# Tuning a minibinder against a KTSC domain-containing protein

The target is a KTSC domain-containing protein from Muribaculaceae.

Target sequence: MKQEPLKSKKMKKKVFEIEDAQVSCVFVAGNPCGPDEYEVDIQVDNMLYRIYTLVGPFEQDEAVCNRVYNEWKNGYHNDVIPEIG

Starting minibinder: MEELFYRALEESDRAAAEGDVDRLYEIMRRYIREAIEAGLSEEELEWFRRNVSRYIYYNIYLVELARAAQ

Predicted starting complex, target first:
Amino acid sequence: MKQEPLKSKKMKKKVFEIEDAQVSCVFVAGNPCGPDEYEVDIQVDNMLYRIYTLVGPFEQDEAVCNRVYNEWKNGYHNDVIPEIG
Amino acid sequence: MEELFYRALEESDRAAAEGDVDRLYEIMRRYIREAIEAGLSEEELEWFRRNVSRYIYYNIYLVELARAAQ
């Protein structure tokens, strides 16, 4: 068995299937009075695109993943160099 | 790089004052492209990308929060 991730990783990282991609997000940094920063991973065609965003005022994890996926699909993150994986 | 960064932030603030979310997204894409074309180092580009996008996402957050309060 491969090394199991930290217990909290299962609770923090849900994978959403959006079109042909697997999209997940994880908390990176908090702000007591502002939006949290999330790391969004878009996995498609054996490529990993990693995009940092702030959570919108009424967004939960699935909404964040959908928004960033659509941003990526629309070319707003064209500068991001994917990793193989 | 500093001049390009503050120009992006200034333009972002103007778009946010108008509540123009679509323009905020276009500013993000344009200034990141300009940073690439300016030949920033990999480290400078990573910093620029992260911090410009964070600033713009914060402005989007504020616009959307204001819309919800109406």
């Amino acid at each position: 068995m491969k090394q199991e991730p930290l217990k909290s990783k299962k609770m923090k990282k849900k994978v959403f299937e959006i079109e042909d991609a697997q999209v997940s997000c994880v908390f990176v940094a908090g702000n007591p009075c502002g939006p949290d920063e999330y790391e969004v991973d878009i996995q498609v065609d054996n490529m990993l695109y990693r995009i940092y965003t702030l959570v919108g005022p009424f967004e939960q994890d699935e909404a964040v993943c959908n928004r960033v996926y659509n941003e990526w699909k629309n070319g707003y993150h064209n500068d991001v160099i994917p990793e193989i994986g | 790089m500093e001049e390009l960064f503050y120009r992006a932030l200034e333009e972002s603030d103007r778009a946010a004052a108008e509540g123009d979310v679509d323009r905020l997204y276009e500013i993000m894409r344009r200034y990141i492209r300009e940073a690439i074309e300016a030949g920033l180092s990999e480290e400078e580009l990573e910093w620029f990308r992260r911090n410009v996008s964070r600033y713009i996402y914060y402005n989007i957050y504020l616009v959307e929060l204001a819309r919800a309060a109406q």

All structures and binding effects described here are computed, and none has been tested by experiment.

1. L65→E, near the end of the binder's third helix, makes predicted affinity much lower. Leucine rests against the target's P57, while the glutamate variant has no reliably modeled binding position. A charged group is probably a poor partner for the nonpolar proline ring. The starting design remains the current lead.

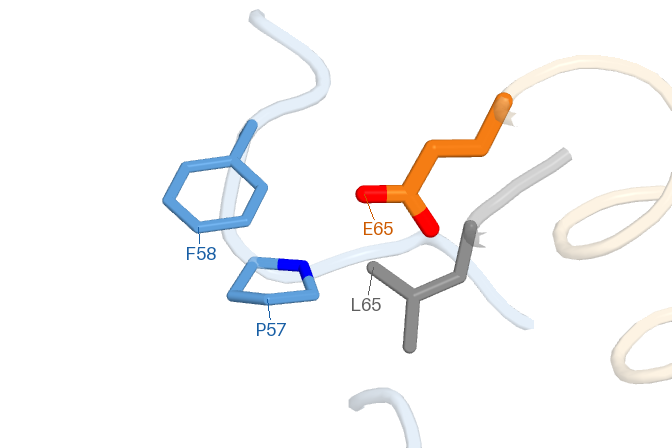
L65→E beside target P57 and F58, with the old side chain in gray, the new one in orange and target residues in blue. Throughout, dashed lines are the polar contacts of just the one model drawn; some don't hold up in repeat predictions, and the text doesn't count them.

2. R54→D, midway along helix 3, is strongly disfavored by the calculation. Arginine lies against target L54, and with aspartate the binder's placement becomes uncertain. Aspartate may be too short to reach the leucine, and it brings negative charge toward the target's acidic E37.

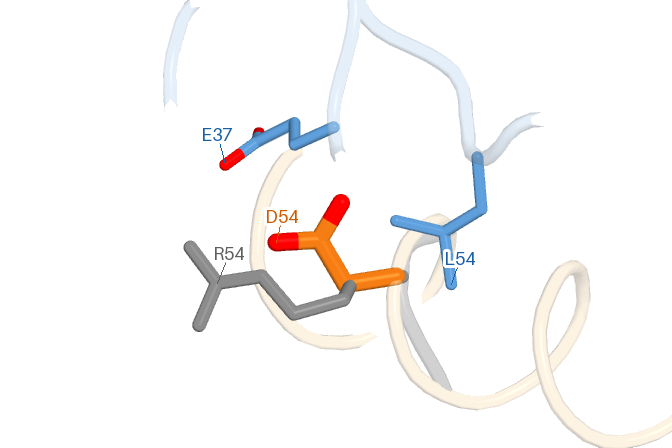
R54→D overlaid on the earlier pose, with target E37 and L54.

3. With E64→T, late in helix 3, the variant is expected to be a much weaker binder. Glutamate sits against target P57, but the threonine variant yields no dependable complex. The shorter, branched side chain may lose that contact, and threonine is also less suited to a helix.

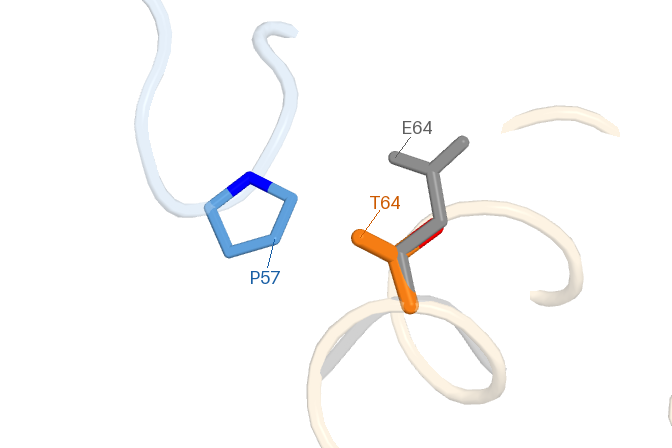
E64→T overlaid on the earlier pose, next to target P57.

4. L65→M in helix 3 lowers predicted affinity. Both side chains touch target P57, so no lost contact explains the drop. Together with the glutamate result, this suggests that nonpolar character helps here and that leucine's shape fits better than flexible methionine.

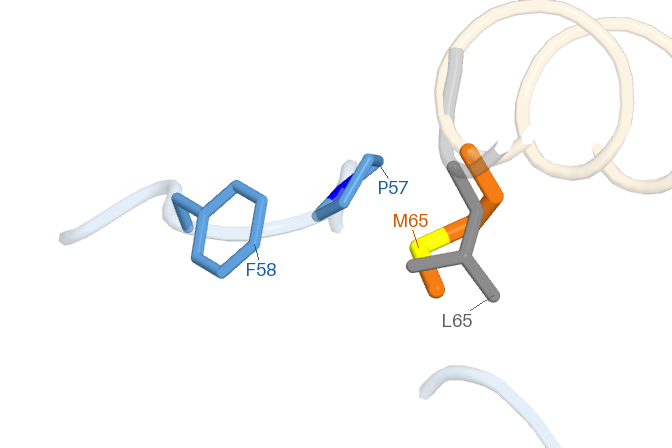
L65→M beside target P57 and F58.

5. R29→Y/R50→Y/Y61→F, spanning helices 2 and 3, is computed to be highly unfavorable. In the current lead, R29 hydrogen-bonds to the backbone of target N74 and leans on Y76. Binder R50 forms a salt bridge with target E37 and touches Y52, while binder Y61 covers target P35, G56 and P57. The variant cannot be placed with confidence. Losing the arginines' polar interactions is a plausible cause, but the three effects cannot be separated.

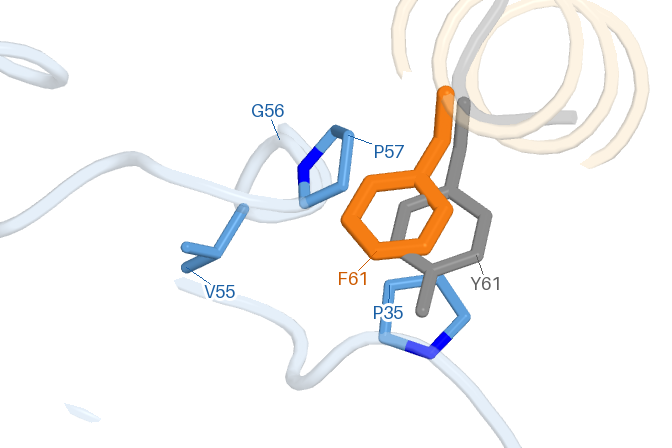
Y61→F overlaid on the earlier pose, with target P35, V55, G56 and P57.

6. Predicted affinity is far lower with Y57→R, in the middle of helix 3. Tyrosine nestles against target T53, L54 and E71 and hydrogen-bonds to E71 and H77. Arginine keeps the L54 contact and forms a salt bridge with E71, but it loses T53 and H77 and sits near the target's positive R67. The salt bridge apparently cannot offset the lost ring and the likely repulsion.

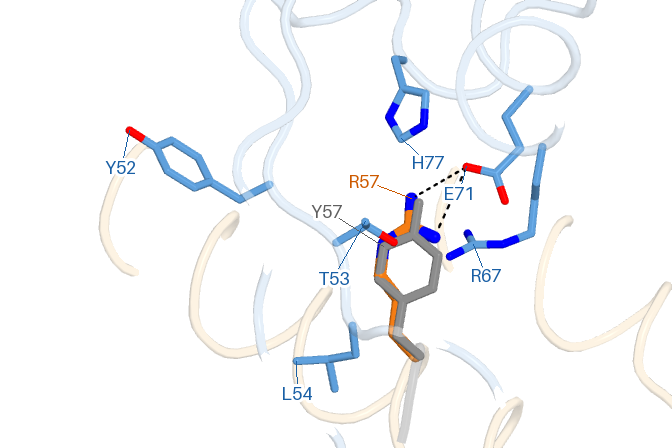
Y57→R among target T53, L54, R67, E71 and H77.

7. The calculation strongly disfavors E64→K in helix 3. Glutamate's contact with target P57 gives way to an uncertain binding arrangement. Lysine is long and suits a helix, yet it fares badly, as threonine does. The negative charge may therefore be what matters, perhaps because target R67 is nearby.

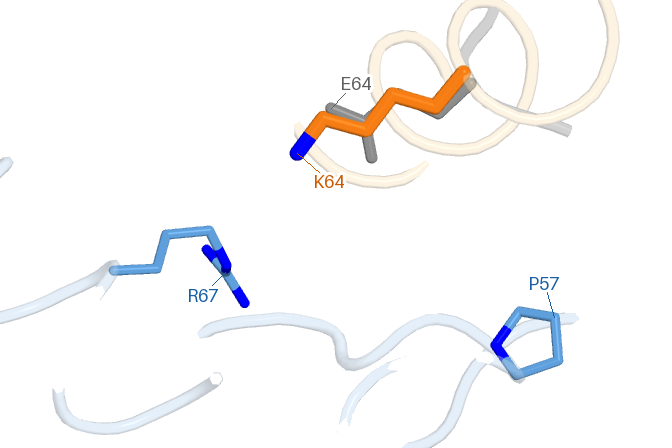
E64→K with target P57 and R67.

8. E42→R, at the start of helix 3, raises predicted affinity. Neither residue makes a lasting contact with the target, so direct interactions do not explain the gain. One possibility is that a less negative binder better suits this acidic target. The variant becomes the current lead, and R42 is carried forward.

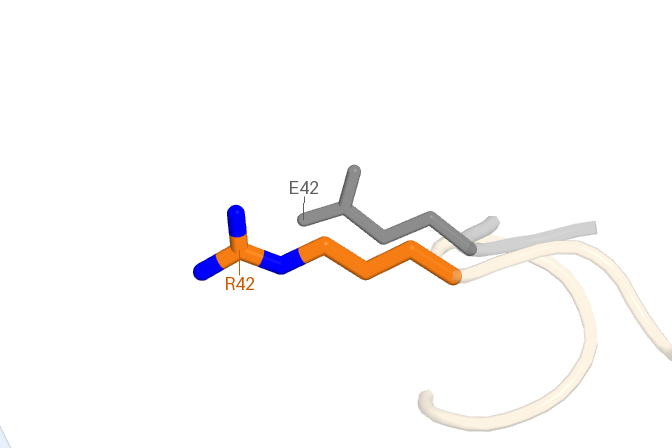
E42→R, with no target residue close enough to show.

9. Y25→N/Y61→F/L65→I, across helices 2 and 3, is expected to give a far weaker binder. Binder Y25 hydrogen-bonds to target E71 and presses against both E71 and Y76. Binder Y61 covers target P35, G56 and P57, whereas L65 only grazes that last proline in the current lead. No trustworthy complex emerges for the variant. Asparagine probably cannot match tyrosine's reach, although any of the substitutions could contribute.

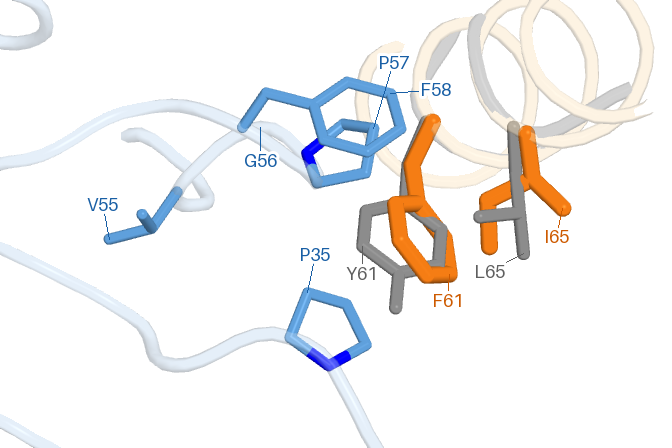
Y61→F/L65→I overlaid on the earlier pose, with target P35 and V55 through F58.

10. E26→M/M28→S/E64→K, also in helices 2 and 3, sends predicted affinity much lower. Binder E26 and M28 merely brush target Y76 and H77, respectively, while E64 rests on target P57. How the variant would dock is unresolved. E64→K was strongly disfavored alone and could account for the loss, so this says little about the other two substitutions.

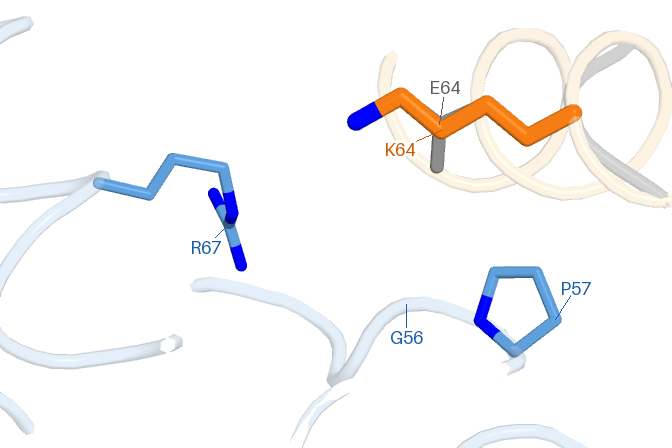
E64→K overlaid on the earlier pose, with target G56, P57 and R67.

11. E18→A, in helix 1, is computed to be unfavorable. Neither side chain consistently reaches the target, leaving the result unexplained by contacts. It does suggest that removing negative charge from the binder is no general recipe for improvement.

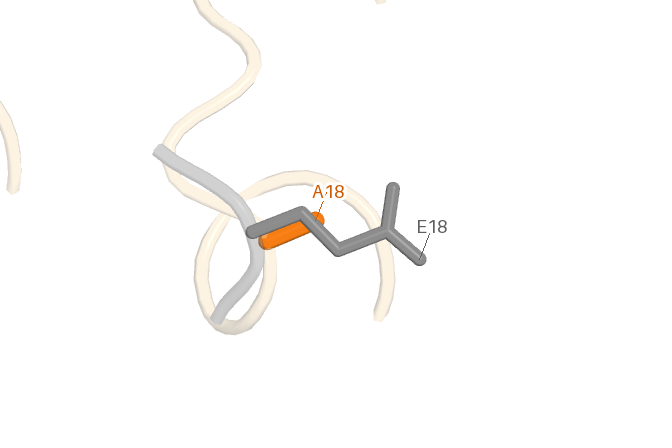
E18→A, with no target residue near enough to draw.

12. Y57→N in helix 3 gives much lower predicted affinity. It removes the ring that meets target T53, L54 and E71, along with the hydrogen bonds to E71 and H77, and the model no longer settles on a binding position. Neither a short polar residue nor a long charged one replaces this tyrosine, which suggests that the site wants a broad ring with a polar tip.

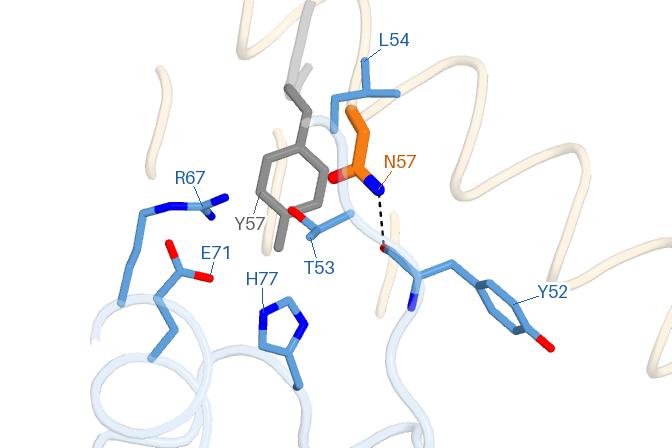
Y57→N among target T53, L54, R67, E71 and H77.

13. E26→Q, in helix 2, leaves predicted affinity essentially unchanged. Glutamine hydrogen-bonds to target Y76, which glutamate only skims in the current lead. Such a bond may gain little if it simply replaces one to water. The substitution is not kept.

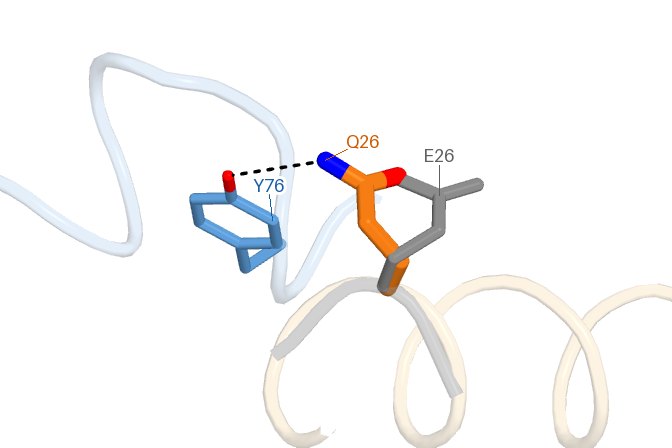
E26→Q beside target Y76.

14. A68→T, at the end of helix 3, is expected to make a weaker binder. Alanine and threonine both contact target F58, so the contacts offer no clear cause. A small, helix-friendly methyl group may suit the aromatic ring better than a branched, polar side chain.

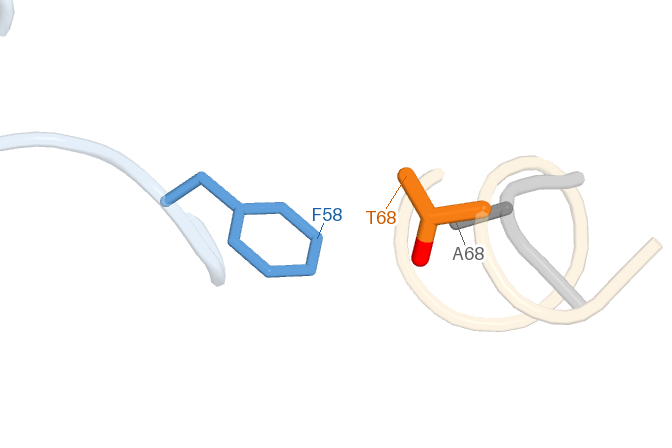
A68→T beside target F58.

15. I32→V/E46→K/R49→K, in helices 2 and 3, is favored by the calculation. Valine keeps isoleucine's contact with target D79, and binder position 46 has no persistent target contact before or after. K49 retains arginine's packing and salt bridge with D79 while adding hydrogen bonds to the target's Y76 backbone and H77. Elsewhere, binder R29 gains a hydrogen bond to target Y76, and binder R42 now reaches target I81. A closer fit to this loop and extra positive charge may both help, though no single substitution can be credited. All three are carried into the current lead.

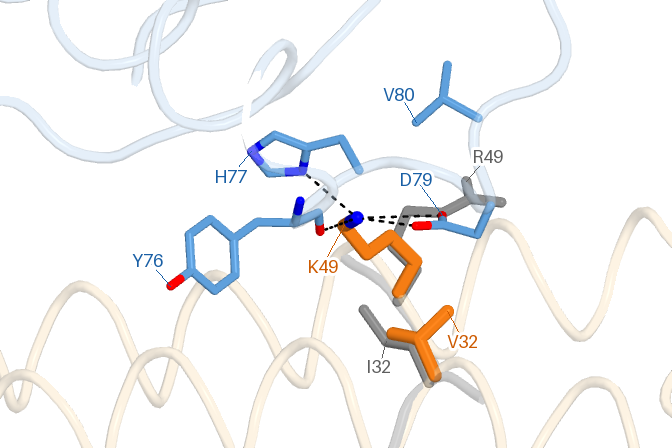
R49→K/I32→V with target Y76, H77, D79 and V80.

16. For R29→V/Y58→L/A68→V, in helices 2 and 3, predicted affinity is far lower. Binder R29 hydrogen-bonds to the target's N74 backbone and to Y76, against which it also lies. Binder Y58 and A68 meet target P35 and F58, respectively. The variant has no convincing docked structure. Valine cannot supply arginine's side-chain hydrogen bonds, but altered packing at the other two sites may matter too.

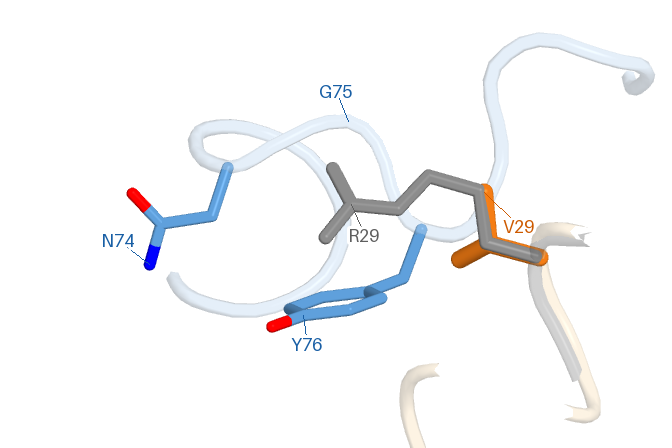
R29→V overlaid on the earlier pose, with target N74, G75 and Y76.

The best design overall is variant 15, which carries I32→V/E42→R/E46→K/R49→K. Its interface is modeled with confidence, and its predicted affinity is far higher than that of the starting design.

Final sequence: MEELFYRALEESDRAAAEGDVDRLYEIMRRYVREAIEAGLSREELKWFKRNVSRYIYYNIYLVELARAAQ

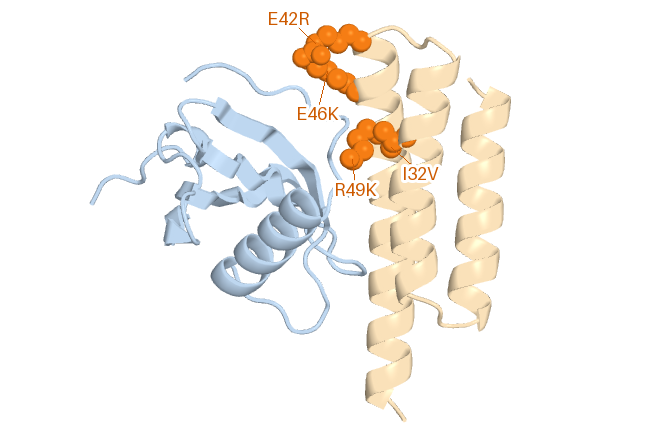
The final complex, with the target in pale blue, the binder in pale orange and side chains that differ from the start as orange spheres.

The predictions favor an interface built on binder helices 2 and 3. The clearest preferences are for tyrosine at 57, which packs against target T53 and L54 and hydrogen-bonds to E71 and H77, and for arginine over aspartate at 54. In the final model, binder R50 and R54 both form salt bridges with target E37. Near target P57 and F58, the calculation prefers acidic glutamate at binder position 64, nonpolar leucine at 65 and small alanine at 68.

Along the target loop from N74 to I81, the favored design combines positive side chains at 29, 42 and 49 with aliphatic ones at 32 and 36. Binder Y25, Y58 and Y61 add aromatic packing and look worth keeping, although they, like R29 and R50, were changed only in combinations.

The predictions argue against replacing binder Y57, putting negative charge at 54 or 65, removing it from 64 or 18, and placing a branched side chain at 68. The computed gains come from variants that preserve the existing packing while swapping glutamates at the start of helix 3 for positive residues.